Antibody side chains against a Paraburkholderia DUF2188 domain

The surface covered by the binder is a patch of strands and loops, with a corner of helix, on a DUF2188 domain-containing protein from Paraburkholderia. The binder is an antibody Fv, a paired heavy-chain and light-chain variable domain. Every structure and binding effect described here is computed, and none is measured.

Target: MTEEQKQTYALDPANKGWIVGWAVVRNSHWDLAGLFPAEEEVEAARSKLAGTYEVRHGSRKLGSNDFIGS

Starting design: VH: QVQLVQSGAEVKKPGSSVKVSCKSSGGSVKFDPISWVRQAPGQGLDWMGGIYLYYGTTAYAQKFQGRVTISADIFSNTAYMELNSLTSEDTAVYFCARARYFGNHLFMDVWGQGTTVTVSS VL: QSALTQPPAVSGTPGQRVTISCSGSDSNIDYNGVNWYQQFPGTAPKLLIYSTDKRPSVVPDRFSGSKSGTSASLAISGLQSEDEAEYYCAASGSGGLGYVFGGGTQLTVL

This is the structural model for those sequences.
């Protein structure tokens, strides 16, 4: 975990090595296109992408595209 | 920790409706998909449908299409499942579950205690 | 969602390793993976395994999952009498809310 990630994102208290954020994802061929600390930022990013992308709030495992979302 | 507490057992007559509630504590019915699953006596788990209120989406199993309505109320943090035109075949335990996604695939990590609905004349 | 097929029953003795299979169509298990749930009589199901082989921290490590081809397996090592329960595999689609359960497998510990 970088110092910048620690300063920008909350840590997931339930999953060591995971950070909490707002993700832009595509379901039909899984893609984690970005992670953002705030809902406003993620919606701005999603609106620039194809309509198959959507937003998920959740946790990302650092060093991978593993994501647990709601 | 997220907990789901369901409304109490119900005895219903054929042709009537039932509405089961599922109150979330420690979680959010706005952000957490809520699924509904029933289990008839001696039978397996039968997915009925779910709601993802953040996206304003609902889904229903084809078997229940037209008879089931799933909704949620942000203010009470409660999800609801209403099943209409009941028959004795609807006698079952009805569960709600909080779902999450790993990647793009759902799993149900928190379950309510179940609500027994008995349909008899 | 495609149907998921499980054996209706399996049995084992304490200390054994048992497996419960879950078979689906050629794409729903290979691509989507499966989840596994444990259910004791009169209680709600409990998540054991998600995404084929991921285990929540509260689940003992003697429970494990795997897949091969269009089939998935739940393995229980060091079988205990308390493992006697019904076990369900399940699968979701890619996104959305759709879900399907297998028919369930009754595990008896002899």
């Amino acid at each position: 975990m970088t110092e910048e990630q620690k300063q920008t994102y909350a840590l997931d208290p339930a999953n060591k090595g995971w950070i909490v954020g707002w993700a832009v994802v595509r379901n039909s061929h899984w893609d984690l296109a970005g992670l953002f600390p705030a809902e406003e930022e993620v919606e701005a990013a999603r609106s620039k992408l194809a309509g198959t992308y959507e937003v998920r709030h959740g946790s990302r495992k650092l060093g991978s595209n593993d994501f647990i979302g709601s | 920790q997220v907990q789901l507490v369901q409304s109490g057992a119900e005895v219903k007559k054929p042709g009537s409706s039932v509405k089961v509630s599922c109150k979330s504590s420690g979680g959010s019915v706005k952000f957490d998909p809520i699924s509904w699953v029933r289990q008839a006596p001696g039978q397996g788990l039968d997915w009925m449908g779910g709601i993802y209120l953040y996206y304003g989406t609902t889904a229903y199993a084809q078997k229940f299409q037209g008879r089931v309505t799933i909704s949620a109320d942000i203010f009470s943090n409660t999800a609801y499942m209403e099943l209409n035109s009941l028959t004795s075949e609807d006698t079952a335990v009805y569960f709600c579950a909080r779902a999450r996604y790993f990647g793009n695939h759902l799993f149900m990590d928190v379950w309510g205690q179940g609500t027994t609905v008995t349909v008899s004349s | 969602q495609s149907a998921l097929t499980q054996p209706p029953a399996v049995s084992g003795t304490p200390g054994q390793r048992v497996t419960i299979s879950c078979s689906g169509s050629d794409s729903n298990i290979d691509y989507n993976g499966v989840n596994w749930y444990q259910q004791f009589p009169g209680t709600a199901p409990k998540l054991l395994i998600y995404s084929t082989d991921k285990r929540p921290s509260v689940v003992p490590d003697r429970f494990s999952g795997s897949k091969s081809g269009t089939s998935a397996s739940l393995a229980i090592s060091g079988l205990q009498s308390e493992d006697e329960a019904e076990y369900y595999c399940a699968a979701s689609g890619s996104g959305g809310l759709g879900y399907v359960f297998g028919g369930g497998t009754q595990l008896t510990v002899l």

Numbering runs sequentially along each chain. Binder residues are labelled heavy-chain or light-chain, and all others belong to the target. Initially, the heavy-chain CDR-H3 loop lies along the target strand from Phe67 to Gly69, sharing backbone hydrogen bonds with it, and reaches Asn27 and Trp30. CDR-H2 meets Glu39, Glu54, Val55 and Ser70, while CDR-H1 meets Trp22 and Ser70. Each variant is made from the running best and compared with it.

1. Provided heavy-chain p.Thr57Lys/p.Gly103Asn and light-chain p.Ser94Pro are present, the binder's hold on the target is predicted to tighten. Heavy-chain Lys57 forms a salt bridge with Glu54, where threonine had no lasting contact. Heavy-chain Asn103 keeps glycine's backbone pairing with Phe67, adds a side-chain hydrogen bond to that backbone and rests against Trp30. Light-chain Pro94 gives up a faint contact with Asn27. The heavy-chain gains plausibly explain the result, and all three swaps enter the running best.

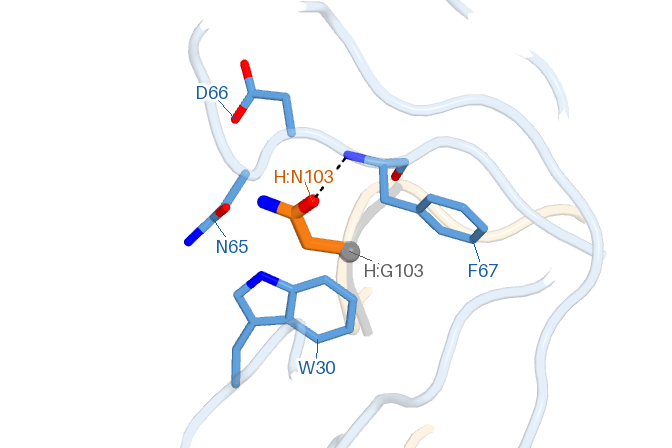
Heavy-chain p.Gly103Asn near target Trp30 and Phe67, with the old side chain gray, the new one orange and target residues blue. Dashes in these pictures mark polar contacts in a single prediction; a bond that most other predictions lack is treated as absent in the text.

2. Here heavy-chain p.Asp32Tyr/p.Phe102Gln is examined. Predicted binding is greatly diminished. Heavy-chain position 32, in CDR-H1, only grazes Ser70 with either residue, but neighbouring heavy-chain Pro33 loses its contact there. In CDR-H3, heavy-chain Phe102 lay against Asp66 and Ile68, which glutamine merely brushes. Losing an aromatic cover for the hydrophobic isoleucine is a likely cost. Neither swap is kept.

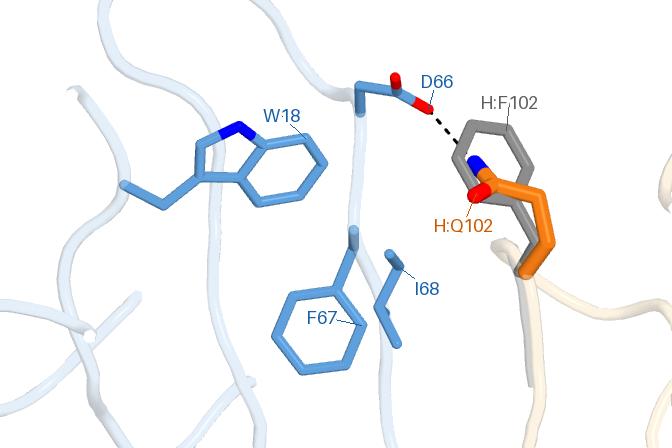
Heavy-chain p.Phe102Gln beside target Asp66, Phe67 and Ile68.

3. Heavy-chain p.Tyr55Phe/p.Asn103Leu is predicted to weaken binding sharply. In CDR-H2, heavy-chain Phe55 still leans on Val55 but lacks the hydroxyl that bonded to its backbone. Heavy-chain Leu103 contacts Trp30 and Asp66 and retains the backbone pairing, yet cannot supply asparagine's side-chain bond to Phe67. Both swaps remove polar contacts, so the blame cannot be divided, and both are dropped.

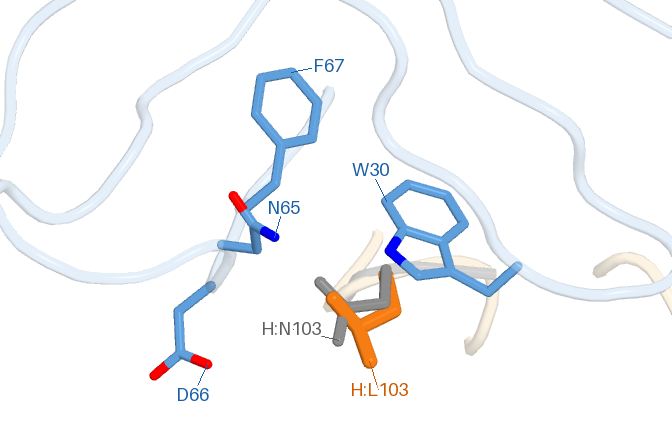
Heavy-chain p.Asn103Leu among target Trp30, Asn65, Asp66 and Phe67.

4. A double aromatic swap, heavy-chain p.Tyr54Phe/p.Asn103Tyr, greatly weakens predicted binding. The complex cannot be modelled reliably, so only the old contacts offer clues. Phenylalanine lacks the hydroxyl through which heavy-chain Tyr54 bonded to Glu39, and tyrosine may fit poorly where the smaller heavy-chain Asn103 sat between Trp30 and Phe67. The running best stands.

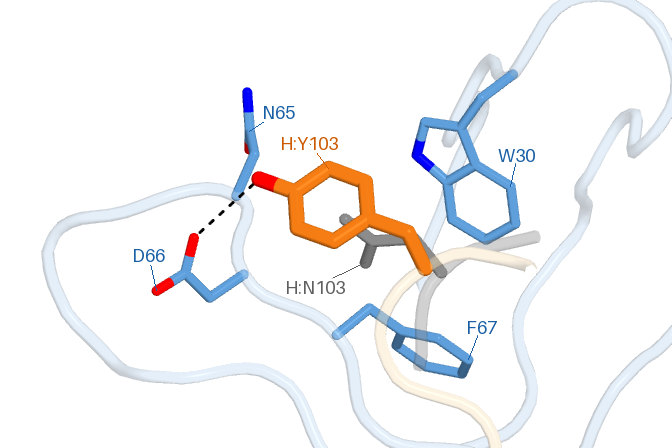
Heavy-chain p.Asn103Tyr with target Trp30, Asp66 and Phe67.

5. If heavy-chain p.Lys57Leu is made, binding is expected to be much poorer. The CDR-H2 lysine paired its positive charge with Glu54, whereas leucine is uncharged and finds no lasting partner. This swap is made alone, so it gives direct evidence that the position matters, most likely through the salt bridge. Lysine stays.

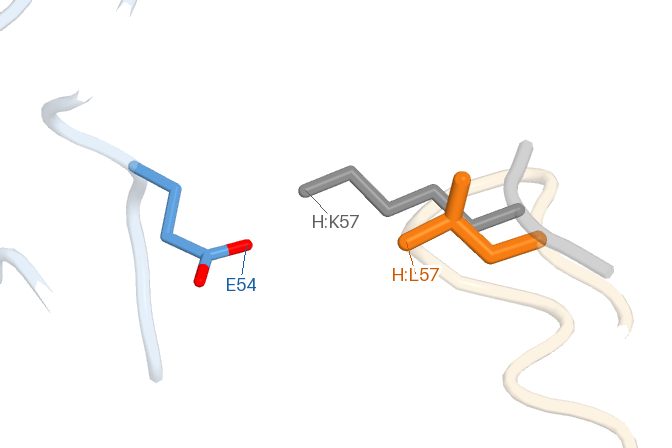
Heavy-chain p.Lys57Leu opposite target Glu54.

6. Heavy-chain p.Tyr55Lys/p.Asn103Gln, compared with the running best, is predicted to reduce affinity greatly. Heavy-chain Lys55 still bonds to the Val55 backbone but loses the ring's packing. Heavy-chain Gln103, a carbon longer than asparagine, loses the side-chain bond to Phe67, although its backbone gains one to Arg56. Nearby, heavy-chain Lys57 parts from Glu54 and heavy-chain Asn104 from Trp30. The broken salt bridge may account for much of the loss, and the variant is discarded.

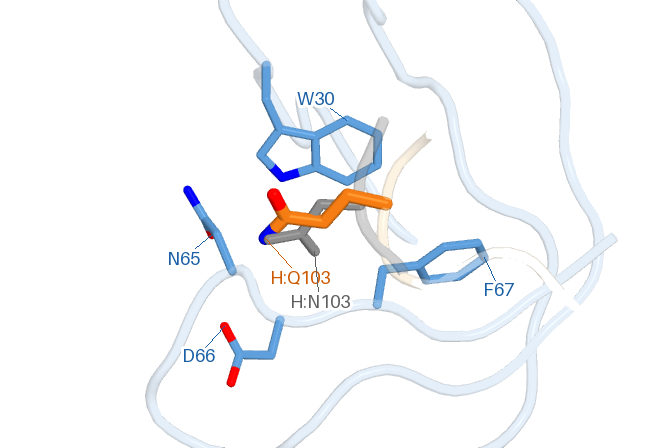
Heavy-chain p.Asn103Gln near target Trp30, Asn65 and Phe67.

7. With heavy-chain p.Tyr55Phe and light-chain p.Tyr50Asn present, the binder's hold is predicted to loosen. Heavy-chain Phe55 lies against Val55 and Arg56, again without the hydrogen bond, and heavy-chain Tyr101 slips off Ser70. The light-chain framework swap removes a glancing contact with Ile68. The decline is milder than in variant 3, hinting that heavy-chain Leu103 added to the damage there. Neither swap is retained.

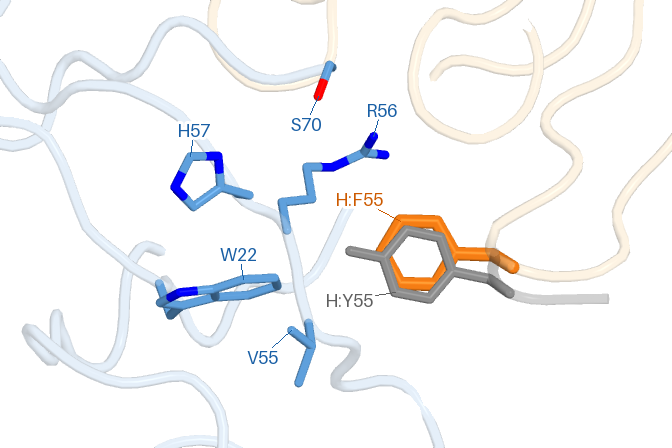
Heavy-chain p.Tyr55Phe alongside target Val55 and Arg56.

8. Here heavy-chain p.Tyr55Ser/p.Tyr101His is examined. Predicted binding is enhanced. Heavy-chain Ser55 abandons Val55 and only skims Glu54. In CDR-H3, heavy-chain His101 preserves tyrosine's contacts with Arg56 and Ser70 and its backbone pairing with Gly69, while its ring, which carries polar nitrogens, adds a hydrogen bond to the Ser70 backbone. That bond may drive the gain, though neither swap is tested alone. Evidently heavy-chain Tyr55 is dispensable in this setting. Both swaps join the running best.

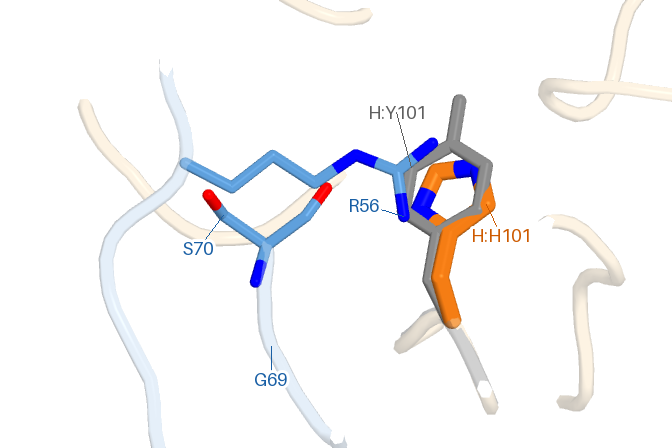
Heavy-chain p.Tyr101His with target Arg56, Gly69 and Ser70.

9. Heavy-chain p.Asn103Phe with light-chain p.Pro94Tyr is predicted to weaken binding severely. No trustworthy arrangement of the complex emerges. Light-chain Pro94, in CDR-L3, had no persistent contact to lose, whereas heavy-chain Asn103 engaged Trp30, Arg56 and Phe67. As in variant 4, suspicion falls on an aromatic ring replacing that compact amide. Both swaps are set aside.

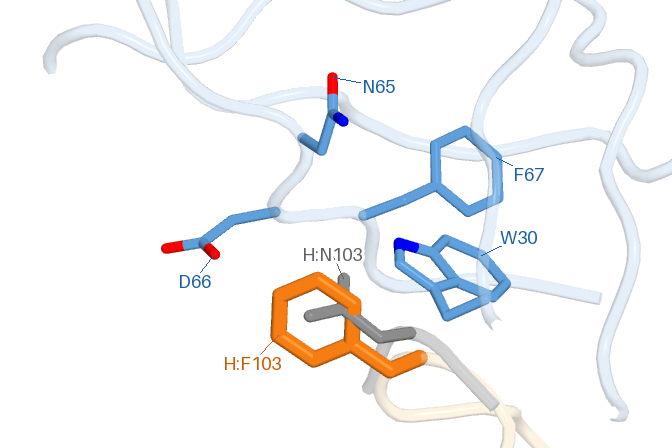
Heavy-chain p.Asn103Phe beside target Trp30, Asp66 and Phe67.

10. A triple swap across CDR-H2 and CDR-H3, heavy-chain p.Tyr54Phe/p.Asn103Tyr/p.Asn104Thr, greatly weakens predicted binding. It repeats variant 4 and also replaces heavy-chain Asn104, which bonded to the Asn27 backbone and nestled against Asn27 and Trp30. The binder again cannot be placed with confidence. Since the other two swaps already had that effect, little is learned about threonine. Nothing is carried forward.

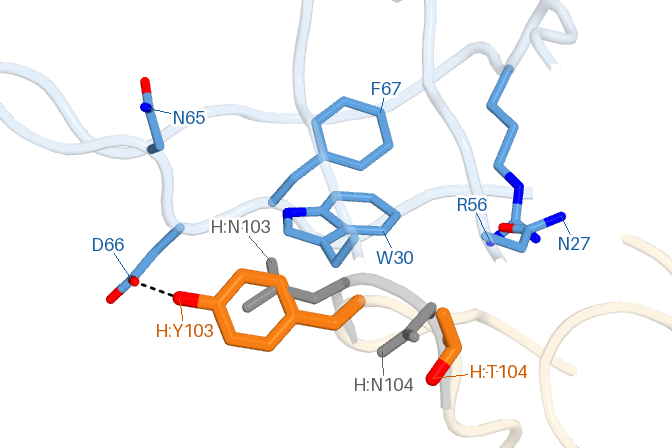
Heavy-chain p.Asn103Tyr/p.Asn104Thr near target Asn27, Trp30 and Phe67.

11. If heavy-chain p.Arg100Glu and light-chain p.Tyr31Lys are introduced, binding is expected to be far poorer. Heavy-chain Arg100 rested against Ile68, while light-chain Tyr31, in CDR-L1, had no regular partner. Glutamate shortens the side chain and reverses its charge, which may be unwelcome near a strand flanked by acidic Asp66. Without a dependable model this remains conjecture, and the running best is unchanged.

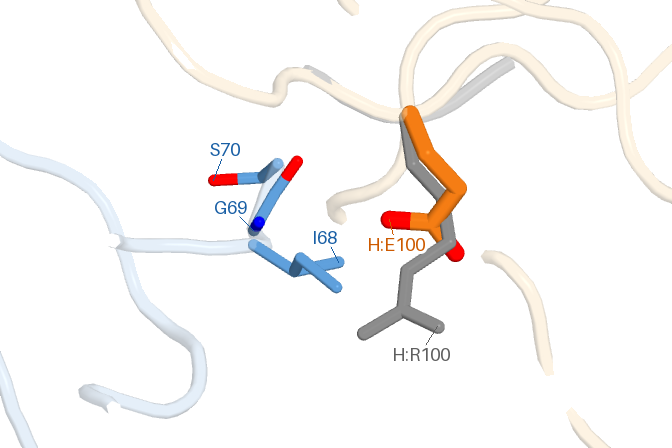
Heavy-chain p.Arg100Glu near target Ile68, Gly69 and Ser70, with the variant laid onto the earlier design's pose.

12. Heavy-chain p.Tyr54Gly, compared with the running best, is predicted to reduce affinity. The tyrosine does two jobs: its ring fits against Trp22 and Val55, and its hydroxyl bonds to Glu39 on the helix. Glycine does neither. This single swap shows the residue's value without separating the ring's share from the hydroxyl's. Tyrosine is retained.

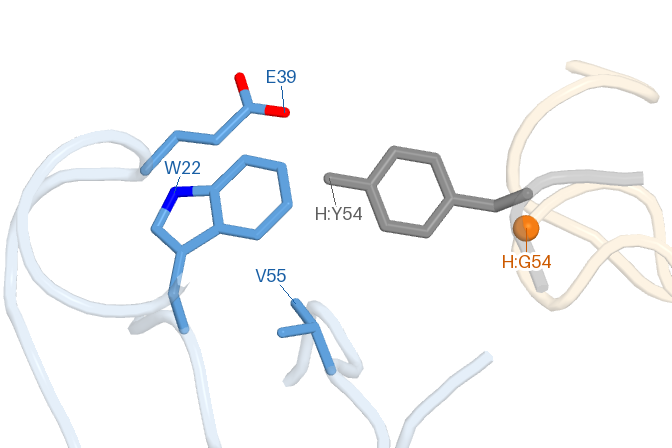
Heavy-chain p.Tyr54Gly facing target Trp22, Glu39 and Val55.

13. Provided heavy-chain p.Arg100Val/p.Phe102Ala/p.Asn103Trp is present, the predicted hold loosens. The binder settles in a different position, and these residues lose their contacts along Asp66 to Ile68. Heavy-chain Val100 now meets Ile19, heavy-chain Trp103 meets Gln7, and heavy-chain Ala102 has no stable partner. The old side chains probably helped hold CDR-H3 in register with the strand, and all three are kept.

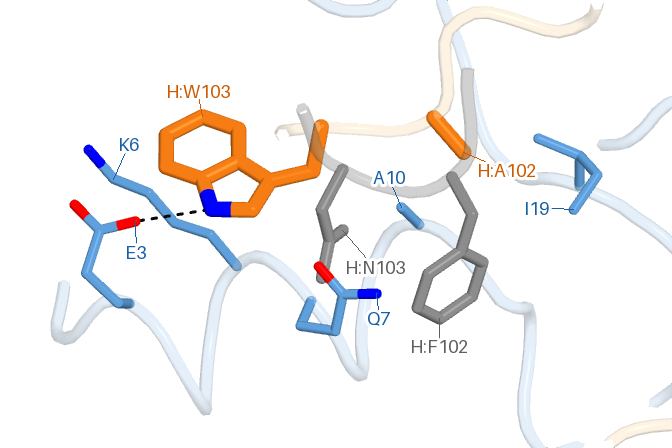
Heavy-chain p.Phe102Ala/p.Asn103Trp near target Gln7 and Ile19, with the old binder laid onto the new pose.

14. Here heavy-chain p.Pro33Gln/p.His101Ser/p.Phe102Arg is examined. Predicted binding is sharply diminished, and no credible complex results. Heavy-chain Pro33 and His101 both contacted Ser70, and heavy-chain Phe102 covered Ile68. Replacing all three rings with open-chain polar residues plausibly undermines the fit around the end of the strand, though no single cause can be identified. The variant is dropped.

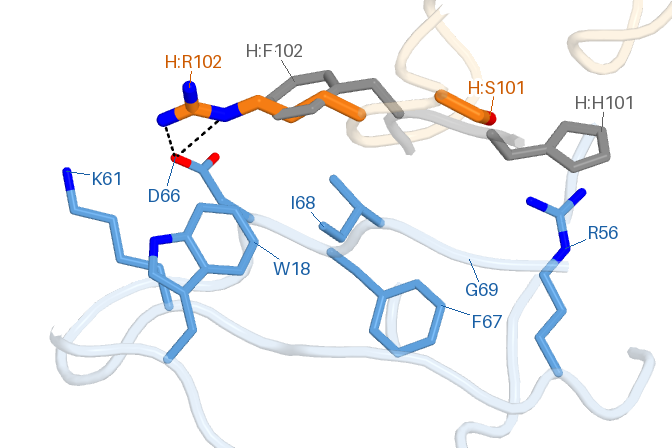
Heavy-chain p.His101Ser/p.Phe102Arg with target Arg56, Asp66, Ile68 and Gly69.

15. Heavy-chain p.Phe31Tyr is predicted to improve binding. This CDR-H1 ring trades its contact with Trp22 for one with His57, and heavy-chain Tyr54 gains packing against Arg56. The added hydroxyl shows no hydrogen bond of its own, so the benefit seems to come from a better arrangement of the rings. The swap enters the running best.

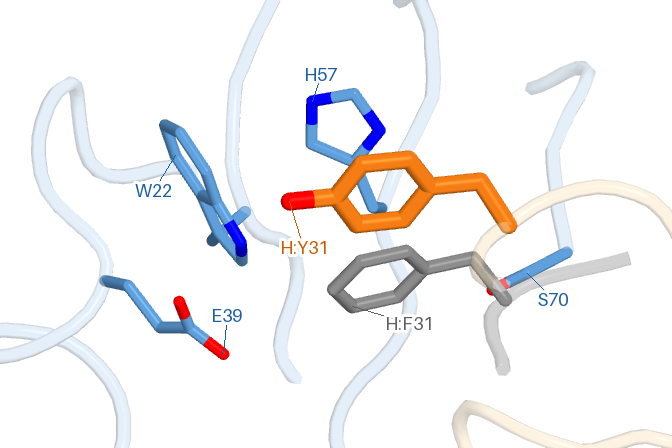
Heavy-chain p.Phe31Tyr among target Trp22, Glu39 and His57.

16. A change to both chains, heavy-chain p.Phe102Gln with light-chain p.Tyr50Ile/p.Gly95Leu, weakens predicted binding. Heavy-chain Gln102 keeps contact with Ile68 but loses Asp66, and both heavy-chain Arg100 and light-chain position 50 let go of Ile68. Light-chain Leu95, in CDR-L3, settles against Asn27 and Ser28 and bonds to Asn27 through its backbone. These gains apparently fail to offset the thinner cover of Ile68, and no swap is kept.

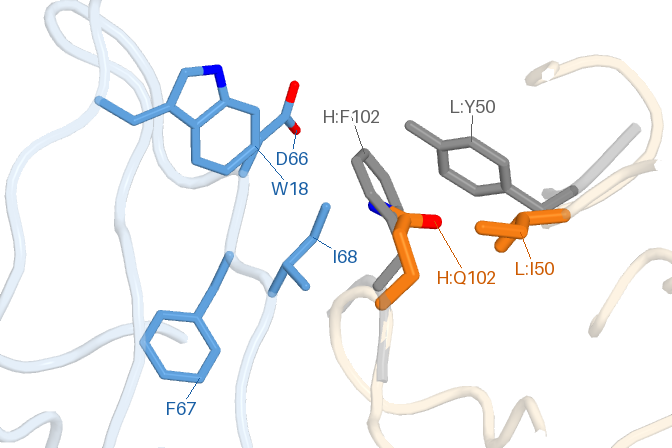
Heavy-chain p.Phe102Gln and light-chain p.Tyr50Ile around target Asp66 and Ile68.

17. If light-chain p.Lys54Arg is made, binding is expected to be poorer. The CDR-L2 lysine had no sustained contact. Arginine reaches Asp66 and forms a salt bridge, but also brings its positive charge close to Lys61. Repulsion may outweigh attraction here, a reminder that a new ion pair must be judged together with its neighbours. Lysine stays.

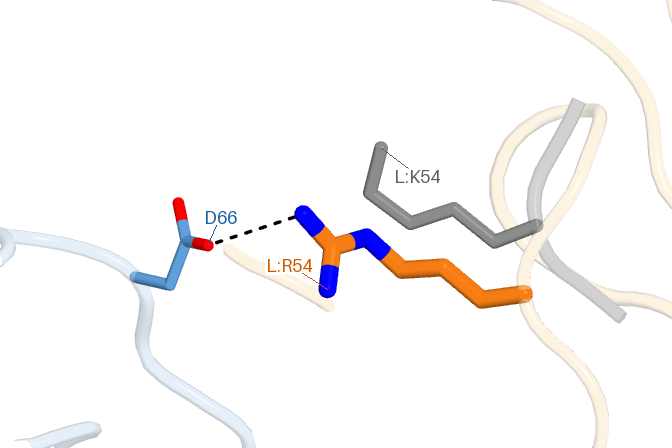
Light-chain p.Lys54Arg next to target Asp66.

18. Heavy-chain p.Pro33Tyr, compared with the running best, is predicted to reduce affinity. Proline sat against Ser70, but the bulkier tyrosine finds no consistent contact. The neighbouring loops rearrange their contacts: heavy-chain Lys30 and Tyr31 take over Glu39, the latter also meeting Trp22, while heavy-chain Tyr54 loses Glu39, Val55 and Arg56. Displacing that useful tyrosine probably costs more than the new contacts return. Proline is kept.

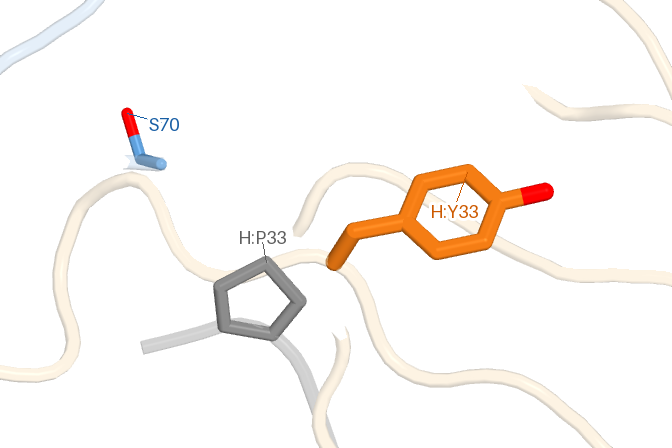
Heavy-chain p.Pro33Tyr near target Ser70.

The overall best is variant 15, which carries heavy-chain p.Phe31Tyr/p.Tyr55Ser/p.Thr57Lys/p.Tyr101His/p.Gly103Asn and light-chain p.Ser94Pro. It is predicted to bind far better than the starting design, with moderate confidence in the modelled interface.

Final design: VH: QVQLVQSGAEVKKPGSSVKVSCKSSGGSVKYDPISWVRQAPGQGLDWMGGIYLYSGKTAYAQKFQGRVTISADIFSNTAYMELNSLTSEDTAVYFCARARHFNNHLFMDVWGQGTTVTVSS VL: QSALTQPPAVSGTPGQRVTISCSGSDSNIDYNGVNWYQQFPGTAPKLLIYSTDKRPSVVPDRFSGSKSGTSASLAISGLQSEDEAEYYCAASGPGGLGYVFGGGTQLTVL

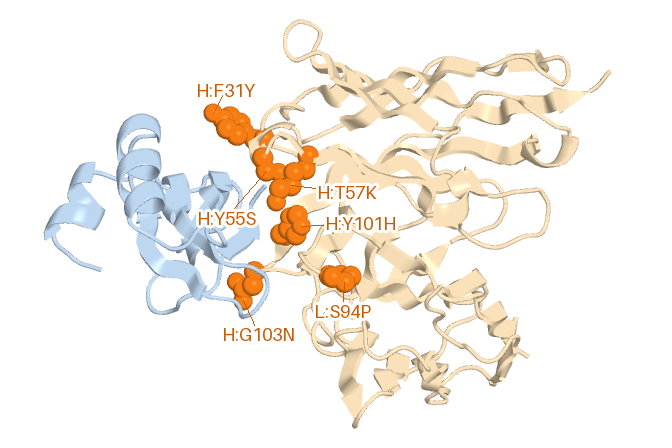
The whole final complex, with the target pale blue, the binder pale orange and side chains that differ from the start as orange spheres.

Against this target, the predictions favor an interface carried by the heavy chain. Single swaps support lysine at heavy-chain 57 opposite Glu54, tyrosine at heavy-chain 54 among Trp22, Glu39 and Val55, tyrosine at heavy-chain 31 against His57, and compact proline at heavy-chain 33 beside Ser70.

Evidence for CDR-H3 comes from combined swaps and is less certain. It favors a loop whose backbone pairs with Phe67 and Gly69, with heavy-chain Arg100 and aromatic Phe102 covering Ile68. Heavy-chain His101 and Asn103 offer short polar side chains that bond to the target's backbone, and heavy-chain Asn104 meets Asn27 and Trp30. A small serine suffices at heavy-chain 55 when accompanied by heavy-chain His101.

The predictions disfavor removing the charge at heavy-chain 57, stripping the side chain from heavy-chain 54, or putting a bulky ring at heavy-chain 33. They also argue against larger or hydrophobic residues at heavy-chain 103, losing the ring at heavy-chain 102, and reaching for Asp66 with a positive charge that comes close to Lys61.